Scientist: The target is a lactococcin 972 family bacteriocin from Bacillaceae.

Target sequence: MNKITKSKLFKIPATLALAAGILYVAPVTSHAAEGGWTEGEGSWISENPSQFSIMATKVAKKPQKHTASFNYKVHTTYVAKQVVAHTEWKDAYHYSRARFEGSFGRVEGDSKRVWGTGSTTAKSEYIDPVAVVAKTYWGN

Starting minibinder: DKFYRRFIEMMKILMEIMRQIKEAEKQGGDSDDKKKELEKQLRALMKLMARYIAQFYEEEIAKFLAQ

Structure prediction before any mutation:
Amino acid sequence: MNKITKSKLFKIPATLALAAGILYVAPVTSHAAEGGWTEGEGSWISENPSQFSIMATKVAKKPQKHTASFNYKVHTTYVAKQVVAHTEWKDAYHYSRARFEGSFGRVEGDSKRVWGTGSTTAKSEYIDPVAVVAKTYWGN
Amino acid sequence: DKFYRRFIEMMKILMEIMRQIKEAEKQGGDSDDKKKELEKQLRALMKLMARYIAQFYEEEIAKFLAQ
Repeated sequence: MNKITKSKLFKIPATLALAAGILYVAPVTSHAAEGGWTEGEGSWISENPSQFSIMATKVAKKPQKHTASFNYKVHTTYVAKQVVAHTEWKDAYHYSRARFEGSFGRVEGDSKRVWGTGSTTAKSEYIDPVAVVAKTYWGN
Repeated sequence: DKFYRRFIEMMKILMEIMRQIKEAEKQGGDSDDKKKELEKQLRALMKLMARYIAQFYEEEIAKFLAQ
């Protein structure tokens, strides 16, 4: 730590680069509000409405529209399925996300969070849907 | 083993495609391209399901003849 030797990259360590990167995404990864839709179960909103969220008092508490839809590709031996999440949330920076989830927490075809203001669309990969359930998410 | 699971999944997809076709019909002309694509997928899925059934029976007949 206090060794005064030729420092190769001590002034700019990789951890600082990671911290700077995390800092750039931290505001957008805030979970001020969250909800989604699960195939076969329907829509849901975060189970902890009393959690500390600054956004719950300043903007609409949820998006005006959140939809899930499916596309298919028929292959020689199976049918691939894609789930598409679409969210409309006026004047709110938010994300949509679409993926499939299996029985032991397996995640397949994850679109990741697609961020935007007003309208976002997230498309999962096409995957073999045997033993998985489609899910969509929204949040800010 | 996996024949039944895959066939059941294809049946679920068939029912969902049929539901989407009906929904597109209710929305009218703005959804015509969507409906046509769904109908194409429905026909392809029915052909795939027919092949699965044929392969299943072919395998069962082969087992019977090998007794």

Colleague: All structures and binding changes here are computed predictions, not laboratory measurements.

Scientist: The first trial is I17Y, in the binder's first helix, where I17 grazes the target's Y72. Would you estimate that it improves, impairs or maintains binding?

Colleague: It likely impairs predicted binding, so the starting design stays the incumbent. The variant cannot be placed reliably on the target. A rigid aromatic ring may be too bulky here.

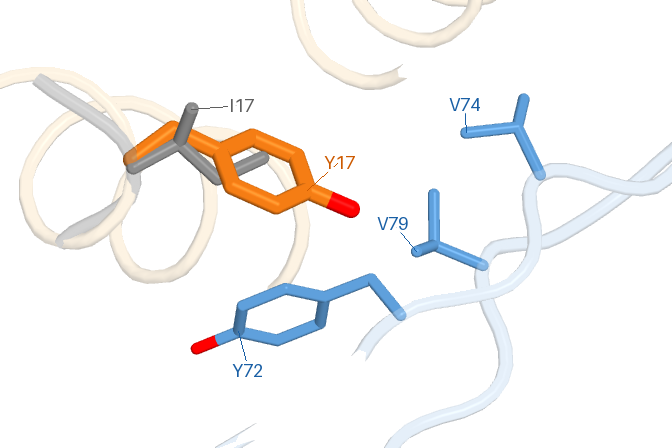
I17Y overlaid on the earlier pose near target Y72, V74 and V79, with the old side chain gray, the new one orange and target residues blue. Dashes in these pictures mark polar contacts in a single prediction; the description keeps to bonds found in a majority of the models.

Scientist: L48, in the binder's second helix, rests against target T77 and Y78. Does L48F make a better binder?

Colleague: No, it is predicted to make a worse one, and its pose is uncertain. Both residues are hydrophobic, so I infer that leucine's shape matters against this target loop.

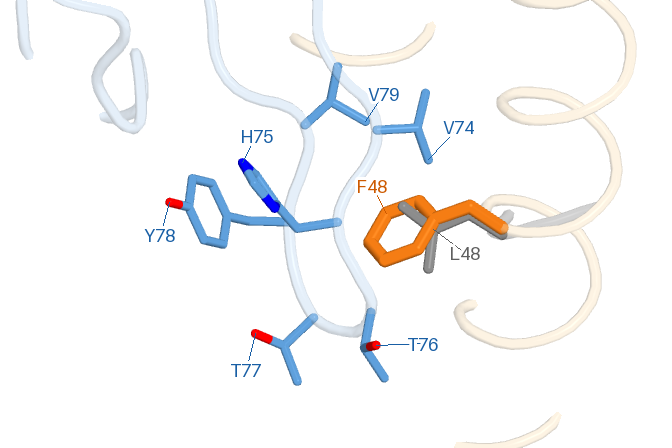
L48F beside target residues V74 through V79.

Scientist: In the first helix, R5 brushes target V130 and I17 brushes target Y72. How would you classify the affinity effect of R5Y/I17M?

Colleague: Roughly neutral in the prediction, and it is not kept. Neither new side chain can be located with confidence. Flexible methionine may fit position 17 more easily than a ring, though R5Y could be masking its effect.

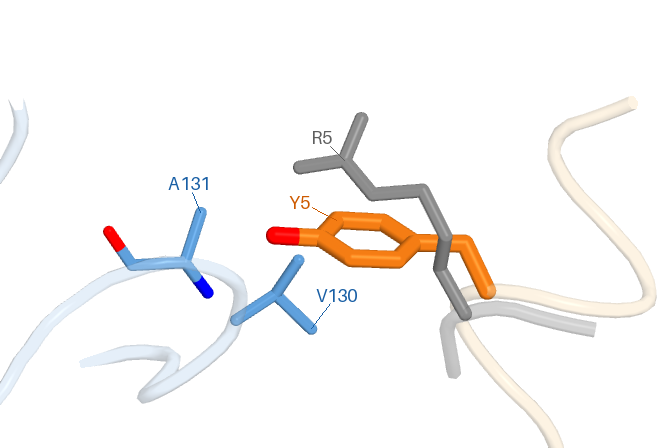
R5Y near target V130 and A131.

Scientist: R5G/I13W changes R5 again, along with first-helix I13, which nestles against target Y72 and V79. Would binding suffer?

Colleague: No, it is expected to hold about steady, and the incumbent stays. The pose moves: G5 has no lasting contact, W13 meets only Y72, and binder Q41 loses its hydrogen bond to the Y72 backbone. Binder M10 now reaches V79 and K12 forms a salt bridge with target E39, though binder E9 also nears that acid. Gains and losses may cancel.

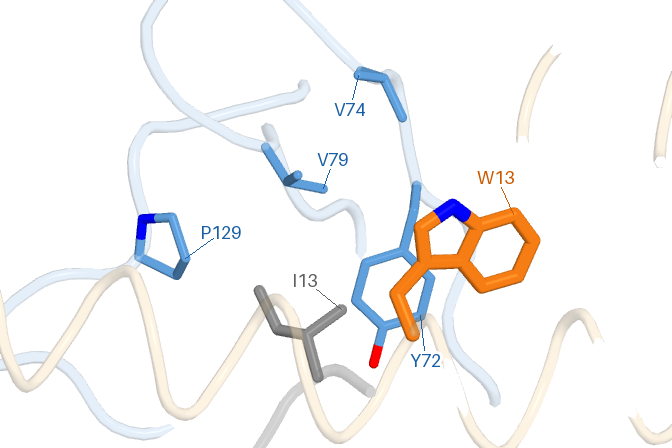
I13W among target Y72, V74, V79 and P129.

Scientist: R5K/L48M pairs that marginal arginine with the leucine against target T77 and Y78. What is your estimate?

Colleague: Modelled binding likely weakens, with no dependable pose. R5K preserves the charge, so I suspect the loss of leucine's branched shape, but the substitutions aren't separated.

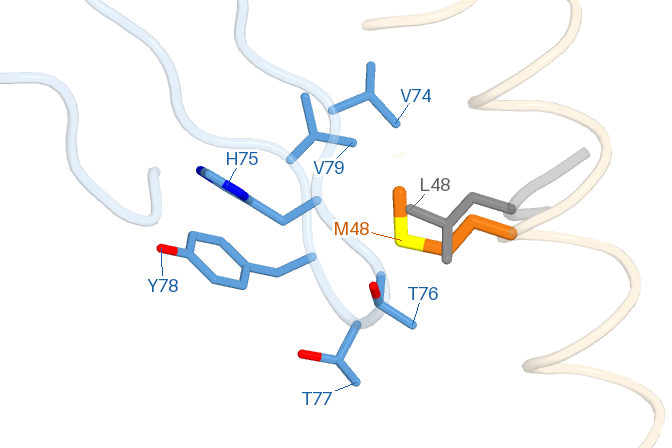
L48M beside target residues V74 through V79.

Scientist: First-helix E9 lies against target P129, and second-helix L45 against target V74. Does E9K/L45M make a better binder?

Colleague: No, the prediction is a worse one, without a settled position on the target. Lysine reverses a charge beside a nonpolar surface, and methionine is floppier than leucine. Either could be responsible.

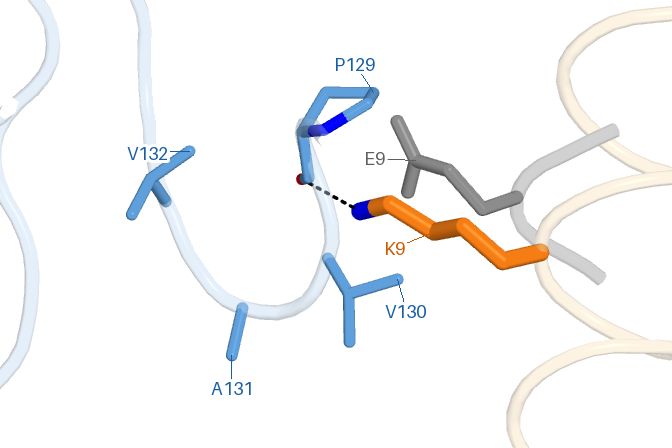
E9K near target P129, V130, A131 and V132.

Scientist: Second-helix Q41 hydrogen-bonds to the backbone of target Y72, the residue I17 skims. Is I17F/Q41Y affinity-enhancing, affinity-reducing or neutral?

Colleague: Affinity-reducing, as computed, and the arrangement is unclear. Two added rings might crowd Y72, and tyrosine may be unable to reproduce the amide's backbone bond.

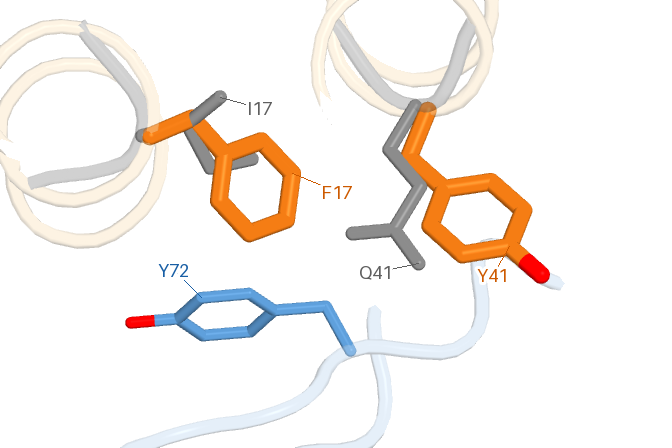
Q41Y and I17F overlaid on the earlier pose around target Y72.

Scientist: R5Q/L48F replaces the arginine near target V130 and the leucine on target T77 and Y78. Would binding suffer?

Colleague: Yes, predicted binding suffers, and no trustworthy pose emerges. L48F was already unfavorable alone, so it could account for this, with R5Q failing to rescue it.

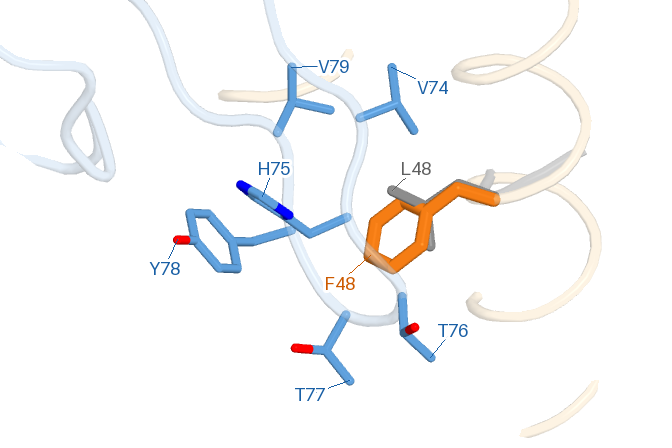
L48F overlaid on the earlier pose beside target V74 through V79.

Scientist: A44, in the second helix, sits against target V74. How do you estimate A44W affects binding?

Colleague: It likely impairs modelled binding, leaving the placement uncertain and the starting design still the incumbent. If a methyl group already reaches V74, there is probably little room for tryptophan.

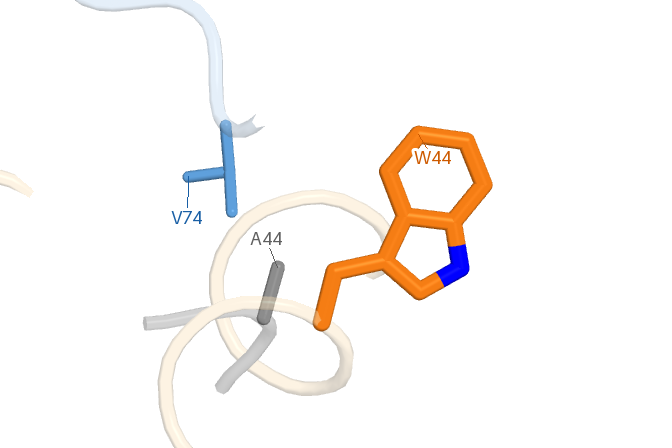
A44W next to target V74.

Scientist: E9 contacts target P129, and second-helix Y52 hydrogen-bonds to the backbone of target T77. Does E9T/Y52I make a better binder?

Colleague: Yes, a far better one by prediction, and it becomes the incumbent. T9 fits against both P129 and V130, I52 only skims T77, and binder L45 gains contact with target V79. Short, uncharged threonine plausibly suits that nonpolar patch, while removing tyrosine might let the second helix settle closer. Neither substitution can claim the gain alone, but Y52's hydrogen bond appears dispensable.

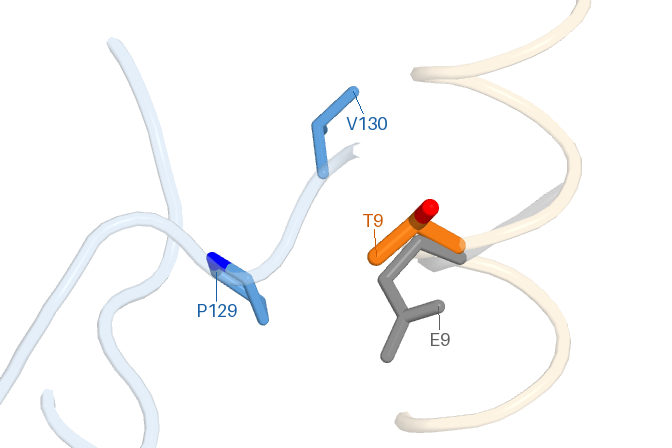
E9T near target P129 and V130, with the old binder overlaid on the new pose.

Scientist: In this incumbent, first-helix E16 leans on target Y72, and L48 on target V74, T77 and Y78. How would you classify E16I/L48Q?

Colleague: Strongly affinity-reducing in the prediction, with no reliable pose. Glutamine puts a polar amide where leucine made hydrophobic contacts, which seems costly, though losing the glutamate may matter too.

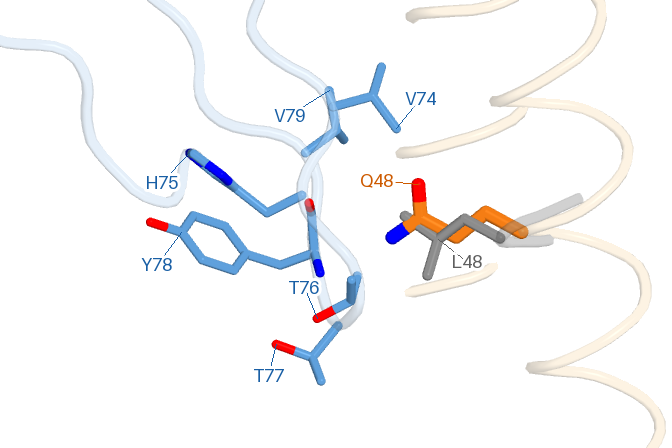
L48Q overlaid on the earlier pose beside target V74 through V79.

Scientist: Binder T9 touches target P129 and V130, and second-helix R51 hydrogen-bonds to the backbone of target T76. If T9Y/R51V were made, would binding suffer?

Colleague: Yes, it is expected to suffer badly, so E9T/Y52I remains the incumbent. The variant's position is unresolved. Tyrosine may overfill threonine's spot, and a valine side chain cannot donate arginine's hydrogen bond.

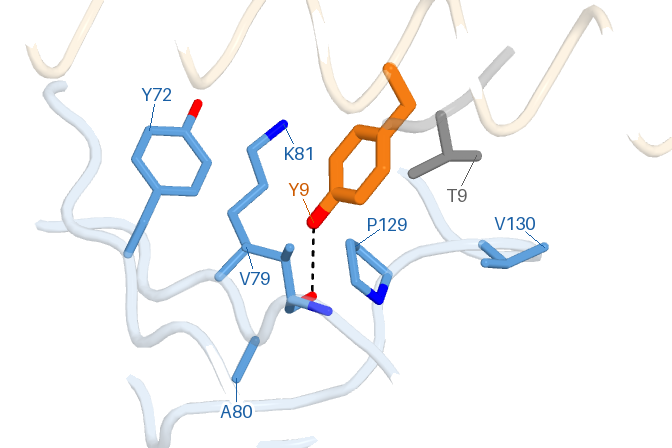
T9Y among target Y72, V79, A80, K81, P129 and V130.

Scientist: D33, in the second helix, has no consistent contact with the target. What is your estimate for D33P?

Colleague: It likely improves predicted binding, and it joins the incumbent. P33 makes no lasting contact either, so contacts don't explain the gain. Proline can be comfortable near the start of a helix and might stiffen it, but that is conjecture.

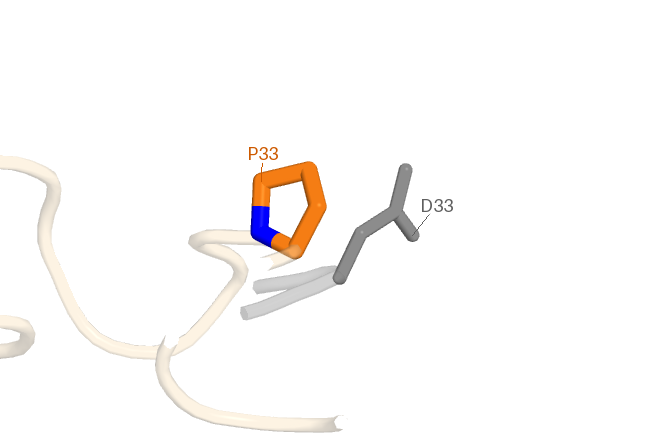
D33P, with no target residue close enough to be drawn.

Scientist: G29, in the binder's loop, has no stable target contact, while Q41 bonds to the backbone of target Y72. Does G29L/Q41N make a better binder?

Colleague: Yes, it is predicted to, and both are carried forward. L29 still lacks a steady partner. N41 keeps the backbone bond and also touches target V74. Binder E16 trades its packing against Y72 for a hydrogen bond to it and gains a salt bridge with target K81, although it nears the like-charged E39. Binder Q20 loses a hydrogen bond to the backbone of target F70. The shorter amide may draw the helix closer, but G29L could also contribute.

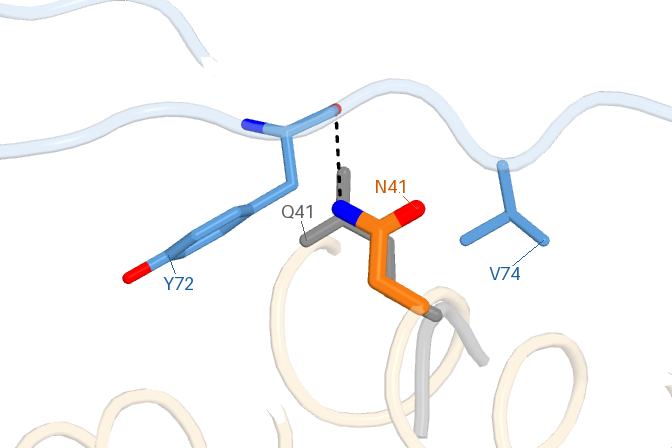
Q41N beside target Y72 and V74.

Scientist: Binder N41 now engages the target's Y72 backbone and V74, while L45 rests on target V79. Classify N41I/L45I.

Colleague: Sharply affinity-reducing, as modelled, and it is dropped. The binder shifts. I41 touches V74 and V79 but lacks the backbone bond, and I45 loses steady contact. Binder E16 loses its hydrogen bond to Y72 and its contact with F70, while binder R6 reaches target Y78 and M10 reaches T77 and V79. Added packing apparently doesn't replace the polar anchoring, though L45I may share the blame.

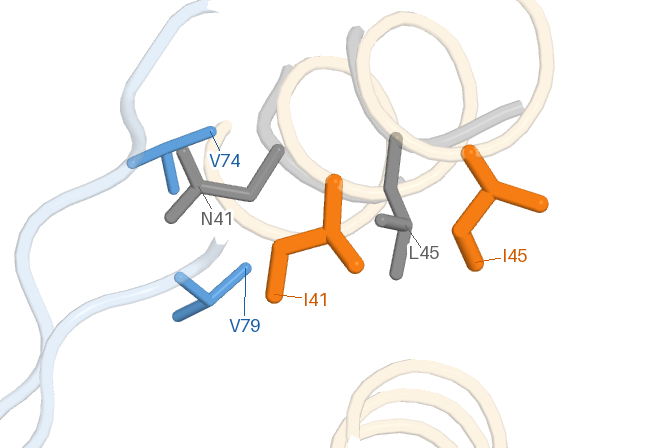
N41I and L45I near target V74 and V79, with the old binder overlaid on the new pose.

Scientist: N41L/Q55D changes that same asparagine, plus second-helix Q55, which has no regular target contact. Would binding suffer?

Colleague: Yes, computed binding suffers greatly, and the incumbent stands. L41 retains V74 but not the Y72 backbone bond, and D55 finds no steady partner. The pose slides, bringing binder R5 and R6 onto target V130 and M10 onto V79, while separating T9 from P129 and E16 from F70. Together with the tyrosine and isoleucine variants, this suggests an amide at 41 holds the binder in register, although each came with a second substitution.

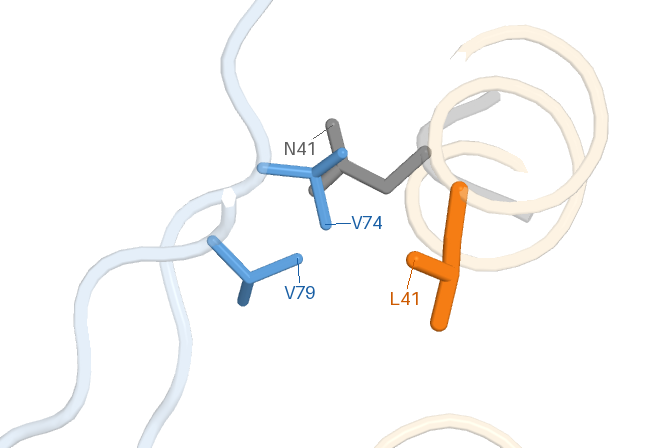
N41L near target V74 and V79, with the old binder overlaid on the new pose.

Scientist: Which design is best overall?

Colleague: The one carrying E9T/G29L/D33P/Q41N/Y52I. It is predicted to bind far better than the start, with a confidently modelled interface.

Its sequence is: DKFYRRFITMMKILMEIMRQIKEAEKQGLDSDPKKKELEKNLRALMKLMARIIAQFYEEEIAKFLAQ

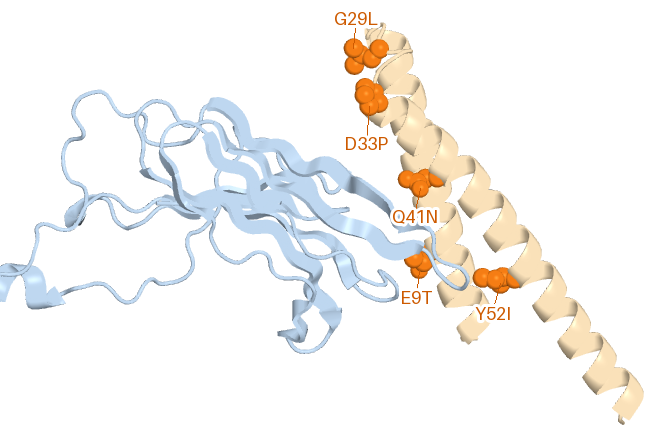
The final complex, with the target pale blue, the binder pale orange and side chains that differ from the start as orange spheres.

Scientist: What does this target want from a binder?

Colleague: The predictions favor well-fitted hydrophobic side chains against the target's Y72, V74, Y78 and V79. Binder M10, I13, I17, L38, A44, L45 and L48 supply them, with alanine preferred to tryptophan at 44 and leucine preferred to every alternative tried at 48. A small, uncharged residue such as threonine at binder position 9 appears to suit target P129 and V130.

Polar groups seem to set the alignment. Binder N41 bonds to the backbone of target Y72, R51 to that of T76 and K34 to that of F70, while E16 and Q20 hydrogen-bond to Y72. Salt bridges join binder R6, K12 and E16 to target D128, E39 and K81, respectively. Away from the interface, proline at 33 is also favored.

The predictions argue against large rings at binder positions 9, 17, 44 and 48, and against giving up the amide at 41. The evidence is firmest for I17Y, A44W and L48F, each tried alone; the other warnings rest on paired substitutions.